Q: Which surface of the target, a DUF551 domain-containing protein from Pasteurellaceae, does this antibody Fv cover?

Target: MSKENNGWVSVEDRLPAIETDVLGLCNVLGKELILIVSLELADDECYFVAINHNGPDYENAIDVTHWRPLPEPPKED

Starting design: VH: EVQLVQSGAEVKKPGESLRISCKGSGYSFLMSAISWVRQMPGKGLEWMGRIWPYWGEANYSPSFQGHVTLSADKSISTAYLQWSSLKASDTAIYYCARKQSRDVPGFGSWGQGTLVTVSS VL: DIQMTQSPSSLSASVGDRVTITCRASQSVKDNVNWYQQKPGKAPKLLIYAADNLVSGVPSRFSGRLSGTDFTLTISSLQPEDFATYYCQQRYSLPYTFGQGTKVEIK

Computed backbone of the complex, before any changes:
């Protein structure tokens, strides 16, 4: 994983593995958000979708500029 | 706006090598495949193959497998079509093309075409 | 490979005529057929995608239809700017294939 920009990787430099949940820096309705996203492949294109309670939201491709691997979950006490 | 800008016309002799280019802008270059389409003089359109800039891998039409090489250089958003040994029958106009969008699955973006003339 | 057999190879027509061009796929492609217009010296232009969906900005005189493996492009009232060569294309499976084209000429 690249260490540039606090561990964030630009989609212009490298994409995550397809169908793999990652953190995405997204632009949704003009707002910057960090969401769990996955890169999906269809036809001649890859596109990002947000992950919701039912899994990937294939109907709503989103604009992702940067990504990084999901952090490990915290340990339970 | 999406633009595909191709390199200029070429005049070559049989047996020579050639690489022509297609520079993309206005979209995510890594996230979209680029196809190449041949049009021989007075003939129809033929899909040659596509290059995935992210993987650097290509899918070829069987008619072109082994004759041409498709590649990309992501650092300059450019796709390439290359011959190691041109034939006279390679004389044609070559277009690069890209799917318009996920929702419009047809070649909506085209380069202006590159005329390649191969003659003795 | 899926062959797209396009007919006619050429036709002559007058302004205002209704023009129909057909493509037959050699096997099922569902609705994965596009139609392109190409004028001399220019790159092709996408008119119709997924058999019958008109690309935004394309005049409504253009329409597409499918029945099984038969696909048609219709121009309801031919205009001077419609004299061109038209191609169908399947994008159901690799390799993508085009029909051989239909040249529409002024009568």
């Amino acid at each position: 994983m690249s260490k540039e920009n606090n561990g964030w990787v630009s989609v212009e430099d490298r994409l995550p593995a397809i169908e793999t949940d990652v953190l995405g820096l997204c632009n949704v309705l003009g707002k910057e958000l960090i969401l769990i996203v996955s890169l999906e492949l269809a036809d001649d294109e890859c596109y990002f979708v947000a992950i919701n309670h039912n899994g990937p939201d294939y109907e709503n491709a989103i604009d992702v500029t940067h990504w990084r691997p999901l952090p490990e979950p915290p340990k339970e006490d | 706006e999406v633009q595909l800008v191709q390199s200029g016309a070429e005049v070559k002799k049989p047996g020579e090598s050639l690489r022509i280019s297609c520079k993309g802008s206005g979209y995510s270059f890594l996230m979209s495949a680029i196809s190449w389409v041949r049009q021989m003089p007075g003939k129809g359109l033929e899909w040659m193959g596509r290059i995935w800039p992210y993987w650097g891998e290509a899918n070829y039409s069987p008619s072109f497998q082994g004759h041409v090489t498709l590649s990309a250089d992501k650092s300059i958003s450019t796709a390439y079509l290359q011959w190691s040994s041109l034939k006279a029958s390679d004389t044609a106009i070559y277009y690069c093309a890209r799917k318009q969008s996920r929702d419009v699955p047809g070649f909506g973006s085209w380069g202006q075409g590159t005329l390649v003339t191969v003659s003795s | 490979d899926i062959q797209m057999t396009q007919s006619p190879s050429s036709l002559s027509a007058s302004v205002g005529d209704r023009v129909t061009i057909t493509c037959r796929a050699s096997q099922s492609v569902k609705d994965n057929v596009n139609w392109y217009q190409q004028k001399p010296g220019k790159a092709p232009k996408l008119l119709i995608y997924a058999a019958d969906n008109l690309v935004s900005g394309v005049p409504s005189r253009f329409s597409g239809r499918l029945s099984g493996t038969d696909f048609t492009l219709t121009i309801s009232s031919l205009q001077p700017e419609d004299f061109a060569t038209y191609y169908c294309q399947q994008r159901y499976s690799l390799p993508y294939t085009f029909g051989q084209g239909t040249k529409v000429e002024i009568k």

A: It covers the acidic turn D43–D44, the strand residues L41 and E45–F48, and nearby loops around L15 and Y58. Antibody residues carry H: or L: for the heavy or light chain, target residues have no prefix, and numbering is sequential along each chain. Every structure here, and every gain, loss or lack of change, is computed rather than measured.

Q: With the starting design as the reference, meaning the best so far, what does H:S101N do?

A: H:S101, in CDR-H3, only grazes E45. The mutation is predicted to be neutral, so the reference stays. Asparagine is just as peripheral, which probably explains the result, although H:K99 loses its salt bridge to E45.

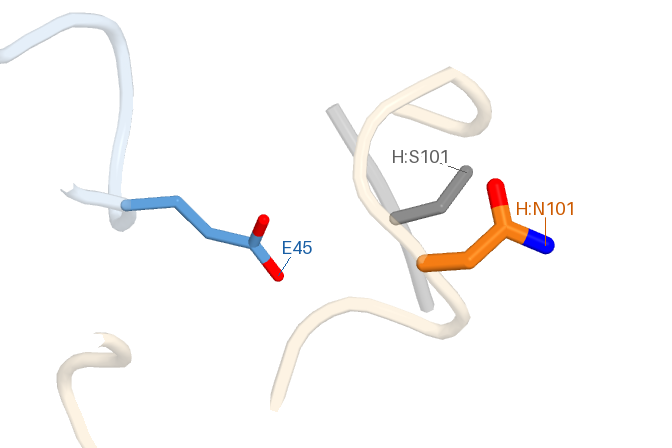
H:S101N is shown beside E45, with the old side chain gray, the new one orange and the target blue. Only one of the repeated predictions is pictured each time, with dashes for its possible hydrogen bonds; a bond that most other predictions lack is treated as absent in the text.

Q: What about H:S28T, in CDR-H1?

A: The serine has no consistent contact with the target. Computed binding goes up, and H:S28T enters the reference. Threonine rests against V11, plausibly because its extra methyl group suits that nonpolar side chain. Nearby, H:L30 trades contact with E12 for L15.

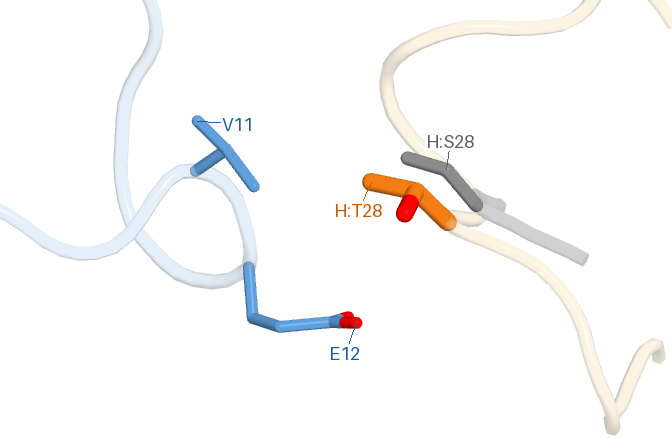
H:S28T is shown with V11 and E12.

Q: How do H:L30Q and H:Y54F fare together?

A: H:L30 lies against D13 and L15, while H:Y54, in CDR-H2, touches R14 and L15 and hydrogen-bonds to the L15 backbone. The pair gives a predicted loss. Glutamine exchanges the leucine's packing for hydrogen bonds to the V11 and E12 backbones. Phenylalanine keeps the tyrosine's packing but lacks its hydrogen bond. Either change could be responsible.

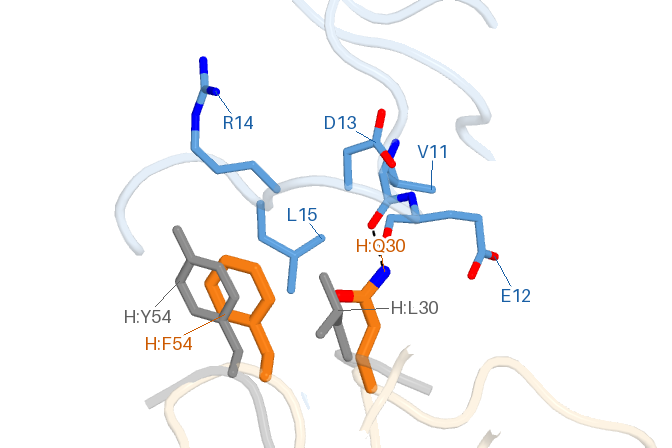
H:L30Q and H:Y54F appear with the V11–L15 loop.

Q: And H:M31K?

A: H:M31, in CDR-H1, nestles among L15, C46 and F48, with a backbone hydrogen bond to C46. This design is expected to be a far weaker binder. It has no reliable modelled placement, but burying a charge in that hydrophobic patch is a likely cost.

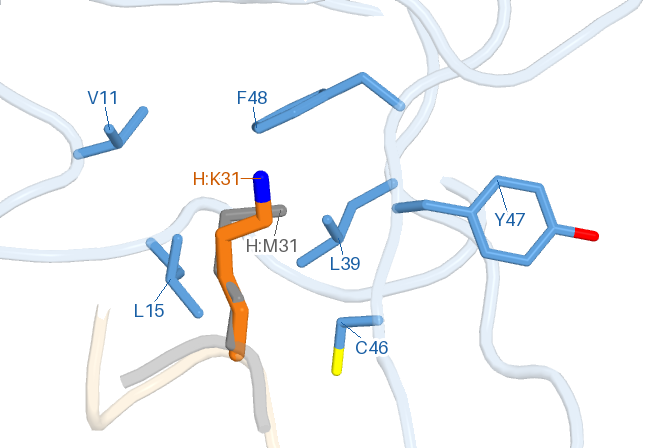
H:M31K is shown among V11, L15, L39 and C46–F48.

Q: What happens with H:M31L at the same site?

A: It replaces the same methionine between L15, C46 and F48, and the modelled interaction gets weaker. Leucine retains L15, C46 and the backbone bond but misses F48. Hydrophobicity alone seems insufficient, and the reach of an unbranched chain may matter.

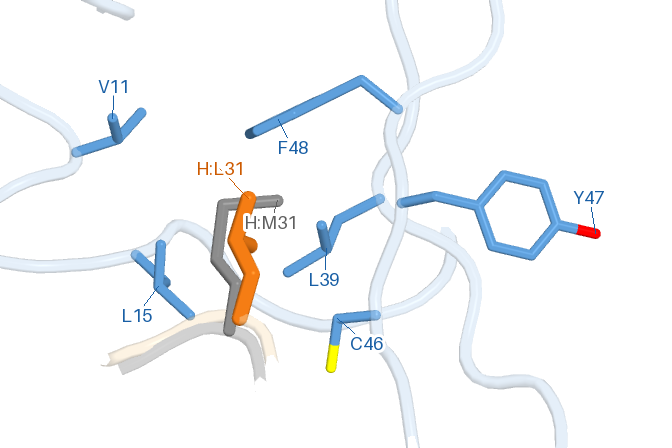
H:M31L is shown among V11, L15, L39 and C46–F48.

Q: What does H:R50Y do in CDR-H2?

A: The arginine forms a salt bridge with D44 and a hydrogen bond to the D43 backbone. Computed binding is essentially unchanged, and the reference keeps arginine. Tyrosine leans on D44, while H:K99 switches its salt bridge from D43 to D44 and bonds to the A42 backbone, which may compensate.

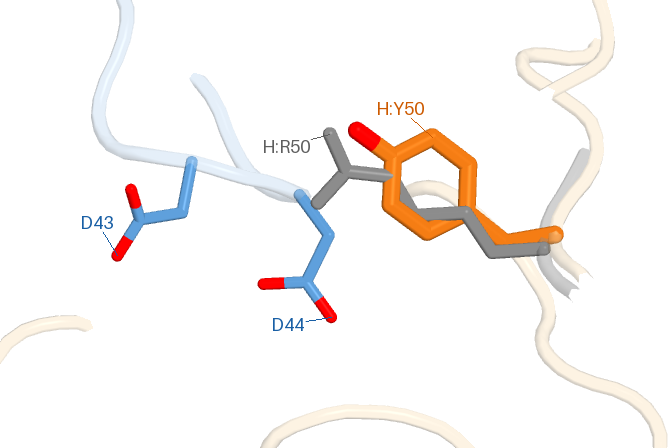
H:R50Y appears beside D43 and D44.

Q: Suppose H:W52K is combined with H:S101K?

A: H:W52, in CDR-H2, spreads over L41 and D43–E45, while H:S101 brushes E45. The combination is predicted to be deleterious. H:K52 hardly reaches D43 and D44, and H:K101 finds no lasting partner. Added positive charge apparently cannot replace a broad aromatic face, even on an acidic surface, though neither mutation is isolated.

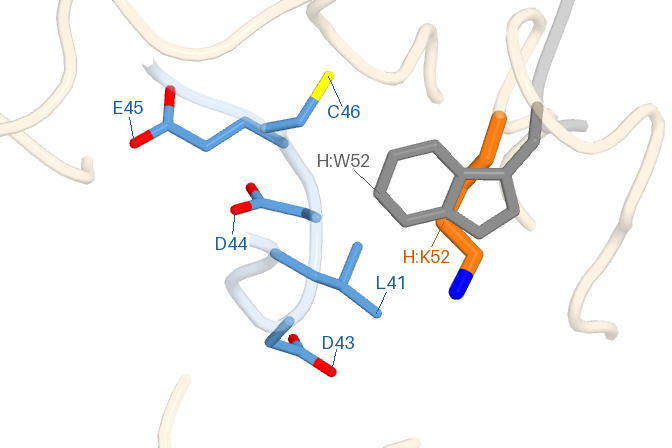
H:W52K is shown with L41 and D43–C46.

Q: How about H:A33K with H:R98D?

A: H:A33, in CDR-H1, sits against D44, their backbones hydrogen-bonded. H:R98, in CDR-H3, only skims E45 in this reference. The predicted loss is large. The complex is too uncertain to assign contacts. Lysine might crowd the backbone pairing, aspartate might repel E45, or both.

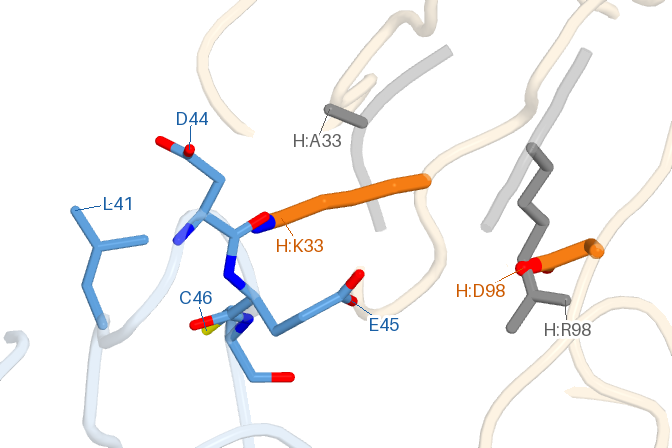
H:A33K and H:R98D appear with L41 and D44–C46.

Q: What comes of H:S35Y?

A: This CDR-H1 serine makes marginal contact with D44. With tyrosine, computed binding goes down. No dependable bound arrangement emerges, so lack of room for the ring is only a guess.

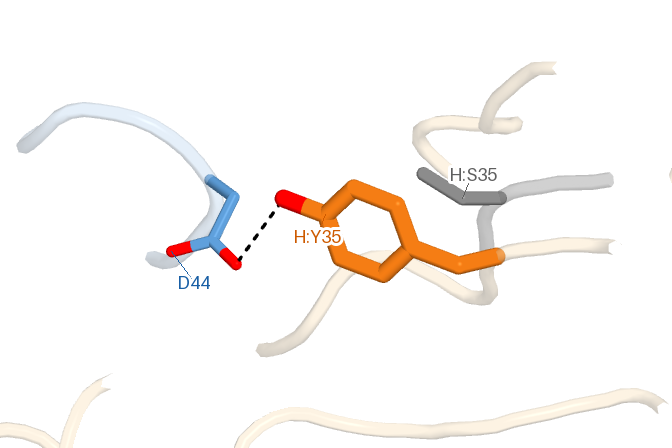
H:S35Y is shown near D44.

Q: And H:S101I with H:R102Q, both in CDR-H3?

A: H:S101 grazes E45. H:R102 lies against Y47 and A61, hydrogen-bonds to the Y58 backbone, and bonds to E45 through its own backbone. The design is expected to be a weaker binder. Isoleucine stays peripheral, while glutamine keeps the packing without the hydrogen bonds, and H:R50, H:W52 and L:Y96 lose interactions with D43. Removing arginine looks the likelier cause, but the pair leaves that open.

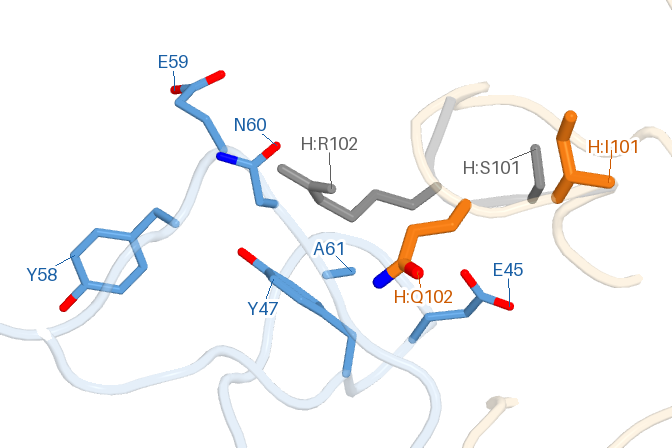
H:R102Q and H:S101I appear with E45, Y47 and Y58–A61.

Q: What does H:Y54D do?

A: The tyrosine touches R14 and L15 and bonds to the L15 backbone. The modelled interaction gets much stronger, and H:Y54D joins H:S28T in the reference. Aspartate preserves those contacts, H:L30 adds E12 and R14, and framework residue H:K74 bonds to the D13 backbone, although H:W55 loses I18 and L41. A shorter side chain may let the target loop settle closer. Its negative charge may also suit R14, though no salt bridge appears.

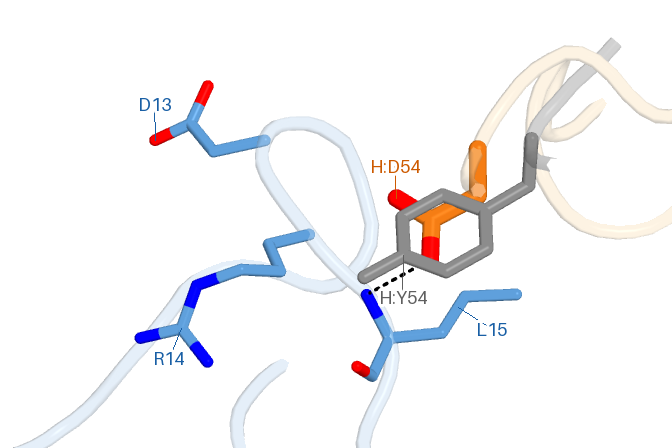
H:Y54D is shown with D13, R14 and L15.

Q: How does that reference respond to H:R98Y plus H:K99R?

A: H:R98 now forms a salt bridge with E45. Its CDR-H3 neighbour H:K99 pairs with D43 and E45 and bonds to the A42 backbone. Computed binding goes down sharply. H:Y98 has no stable target contact, and H:R99 keeps the salt bridges but loses A42. H:R102 also loses its bond to Y58. Removing a positive charge beside E45 plausibly contributes, but the two effects cannot be separated.

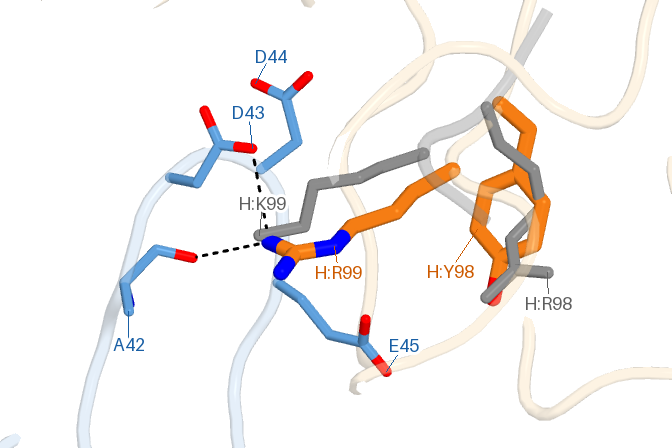
H:K99R and H:R98Y appear with A42–E45.

Q: What about H:M31Y with H:R98H?

A: Here methionine contacts L15 and C46–F48, and arginine pairs with E45. Together the mutations are predicted to be deleterious. Tyrosine keeps L15, F48 and the backbone bond, and reaches V11 and the V64 backbone, but stops packing against C46 and Y47. Histidine does not engage the target. The altered fit or the missing salt bridge could each account for the loss.

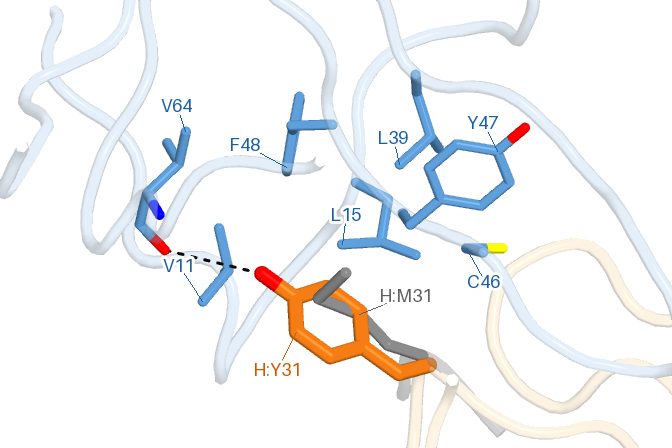
H:M31Y is shown among V11, L15, L39, C46–F48 and V64.

Q: And H:L30Y on its own?

A: The leucine now runs along E12, D13, R14 and L15. Replacing it brings a large predicted loss. Tyrosine touches V11, E12 and L15 instead, while H:T28 loses V11, H:D54 loses R14, and H:K99 loses its salt bridge to E45. The bulkier ring probably disturbs the fit of its neighbours.

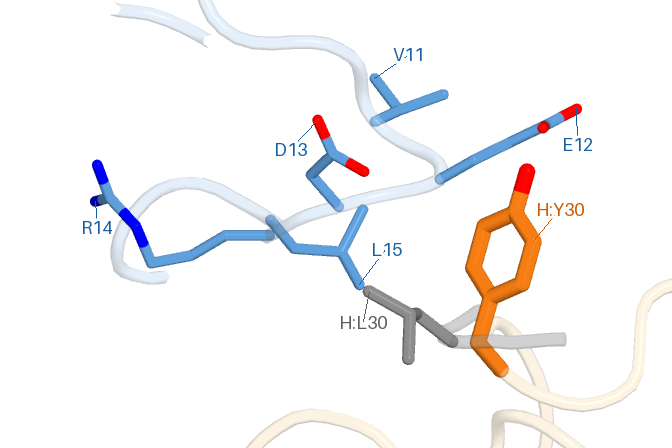
H:L30Y appears with the V11–L15 loop.

Q: What happens with H:K99Y and H:P105L?

A: The lysine pairs with D43 and E45 and bonds to the A42 backbone, while the proline, also in CDR-H3, scarcely meets D43. The pair is predicted to be beneficial, and both enter the reference. Tyrosine lies across D43–E45 and hydrogen-bonds to D43, and leucine rests on A42. H:S32 gains a hydrogen bond to E45, H:R102 exchanges its E45 bond for one to the E59 backbone, and L:R91 loses its salt bridge to D44. Broader packing may outweigh the lost charge pairs, though neither mutation can take the credit alone.

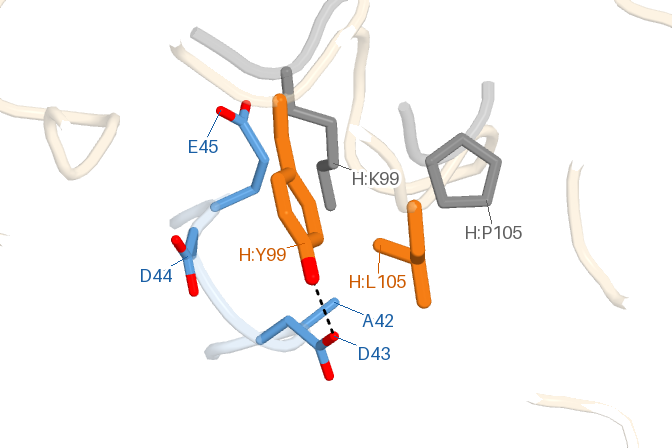
H:K99Y and H:P105L are shown with A42–E45.

Q: Which design is best overall?

A: The one carrying H:S28T, H:Y54D, H:K99Y and H:P105L. It is expected to be a far stronger binder than the starting design, and its interface is modelled with confidence.

Final design: VH: EVQLVQSGAEVKKPGESLRISCKGSGYTFLMSAISWVRQMPGKGLEWMGRIWPDWGEANYSPSFQGHVTLSADKSISTAYLQWSSLKASDTAIYYCARYQSRDVLGFGSWGQGTLVTVSS VL: DIQMTQSPSSLSASVGDRVTITCRASQSVKDNVNWYQQKPGKAPKLLIYAADNLVSGVPSRFSGRLSGTDFTLTISSLQPEDFATYYCQQRYSLPYTFGQGTKVEIK

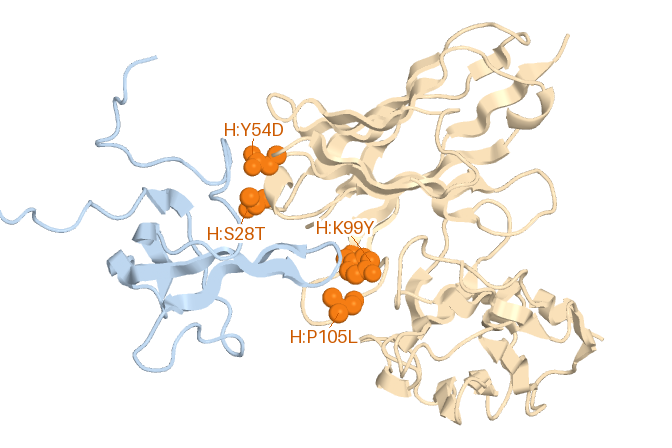
The final complex shows the target in pale blue, the binder in pale orange and the mutated side chains as orange spheres.

Q: So what does this target want from a binder?

A: Along the V11–L15 loop, the predictions favor side chains of modest size: threonine at H:28, leucine at H:30 and a short, hydrogen-bonding aspartate at H:54. For the hydrophobic patch around L15, C46 and F48, they favor flexible methionine at H:31.

At the acidic turn, the favored design mixes packing with selected charges. H:A33 pairs with the backbone, H:W52 and H:Y99 supply aromatic faces, and H:L105 covers A42. H:R98 and L:R91 provide salt bridges, L:Y96 bonds to D44, and H:R102 reaches the Y58 loop. Support for these choices is less direct, since the heavy-chain ones change only in pairs and the light chain is never varied. Tyrosine at H:50 and asparagine at H:101 appear tolerated.

The predictions argue against lysine or leucine at H:31 and bulky rings at H:30 or H:35. They also give no support to adding lysines simply because the target is acidic.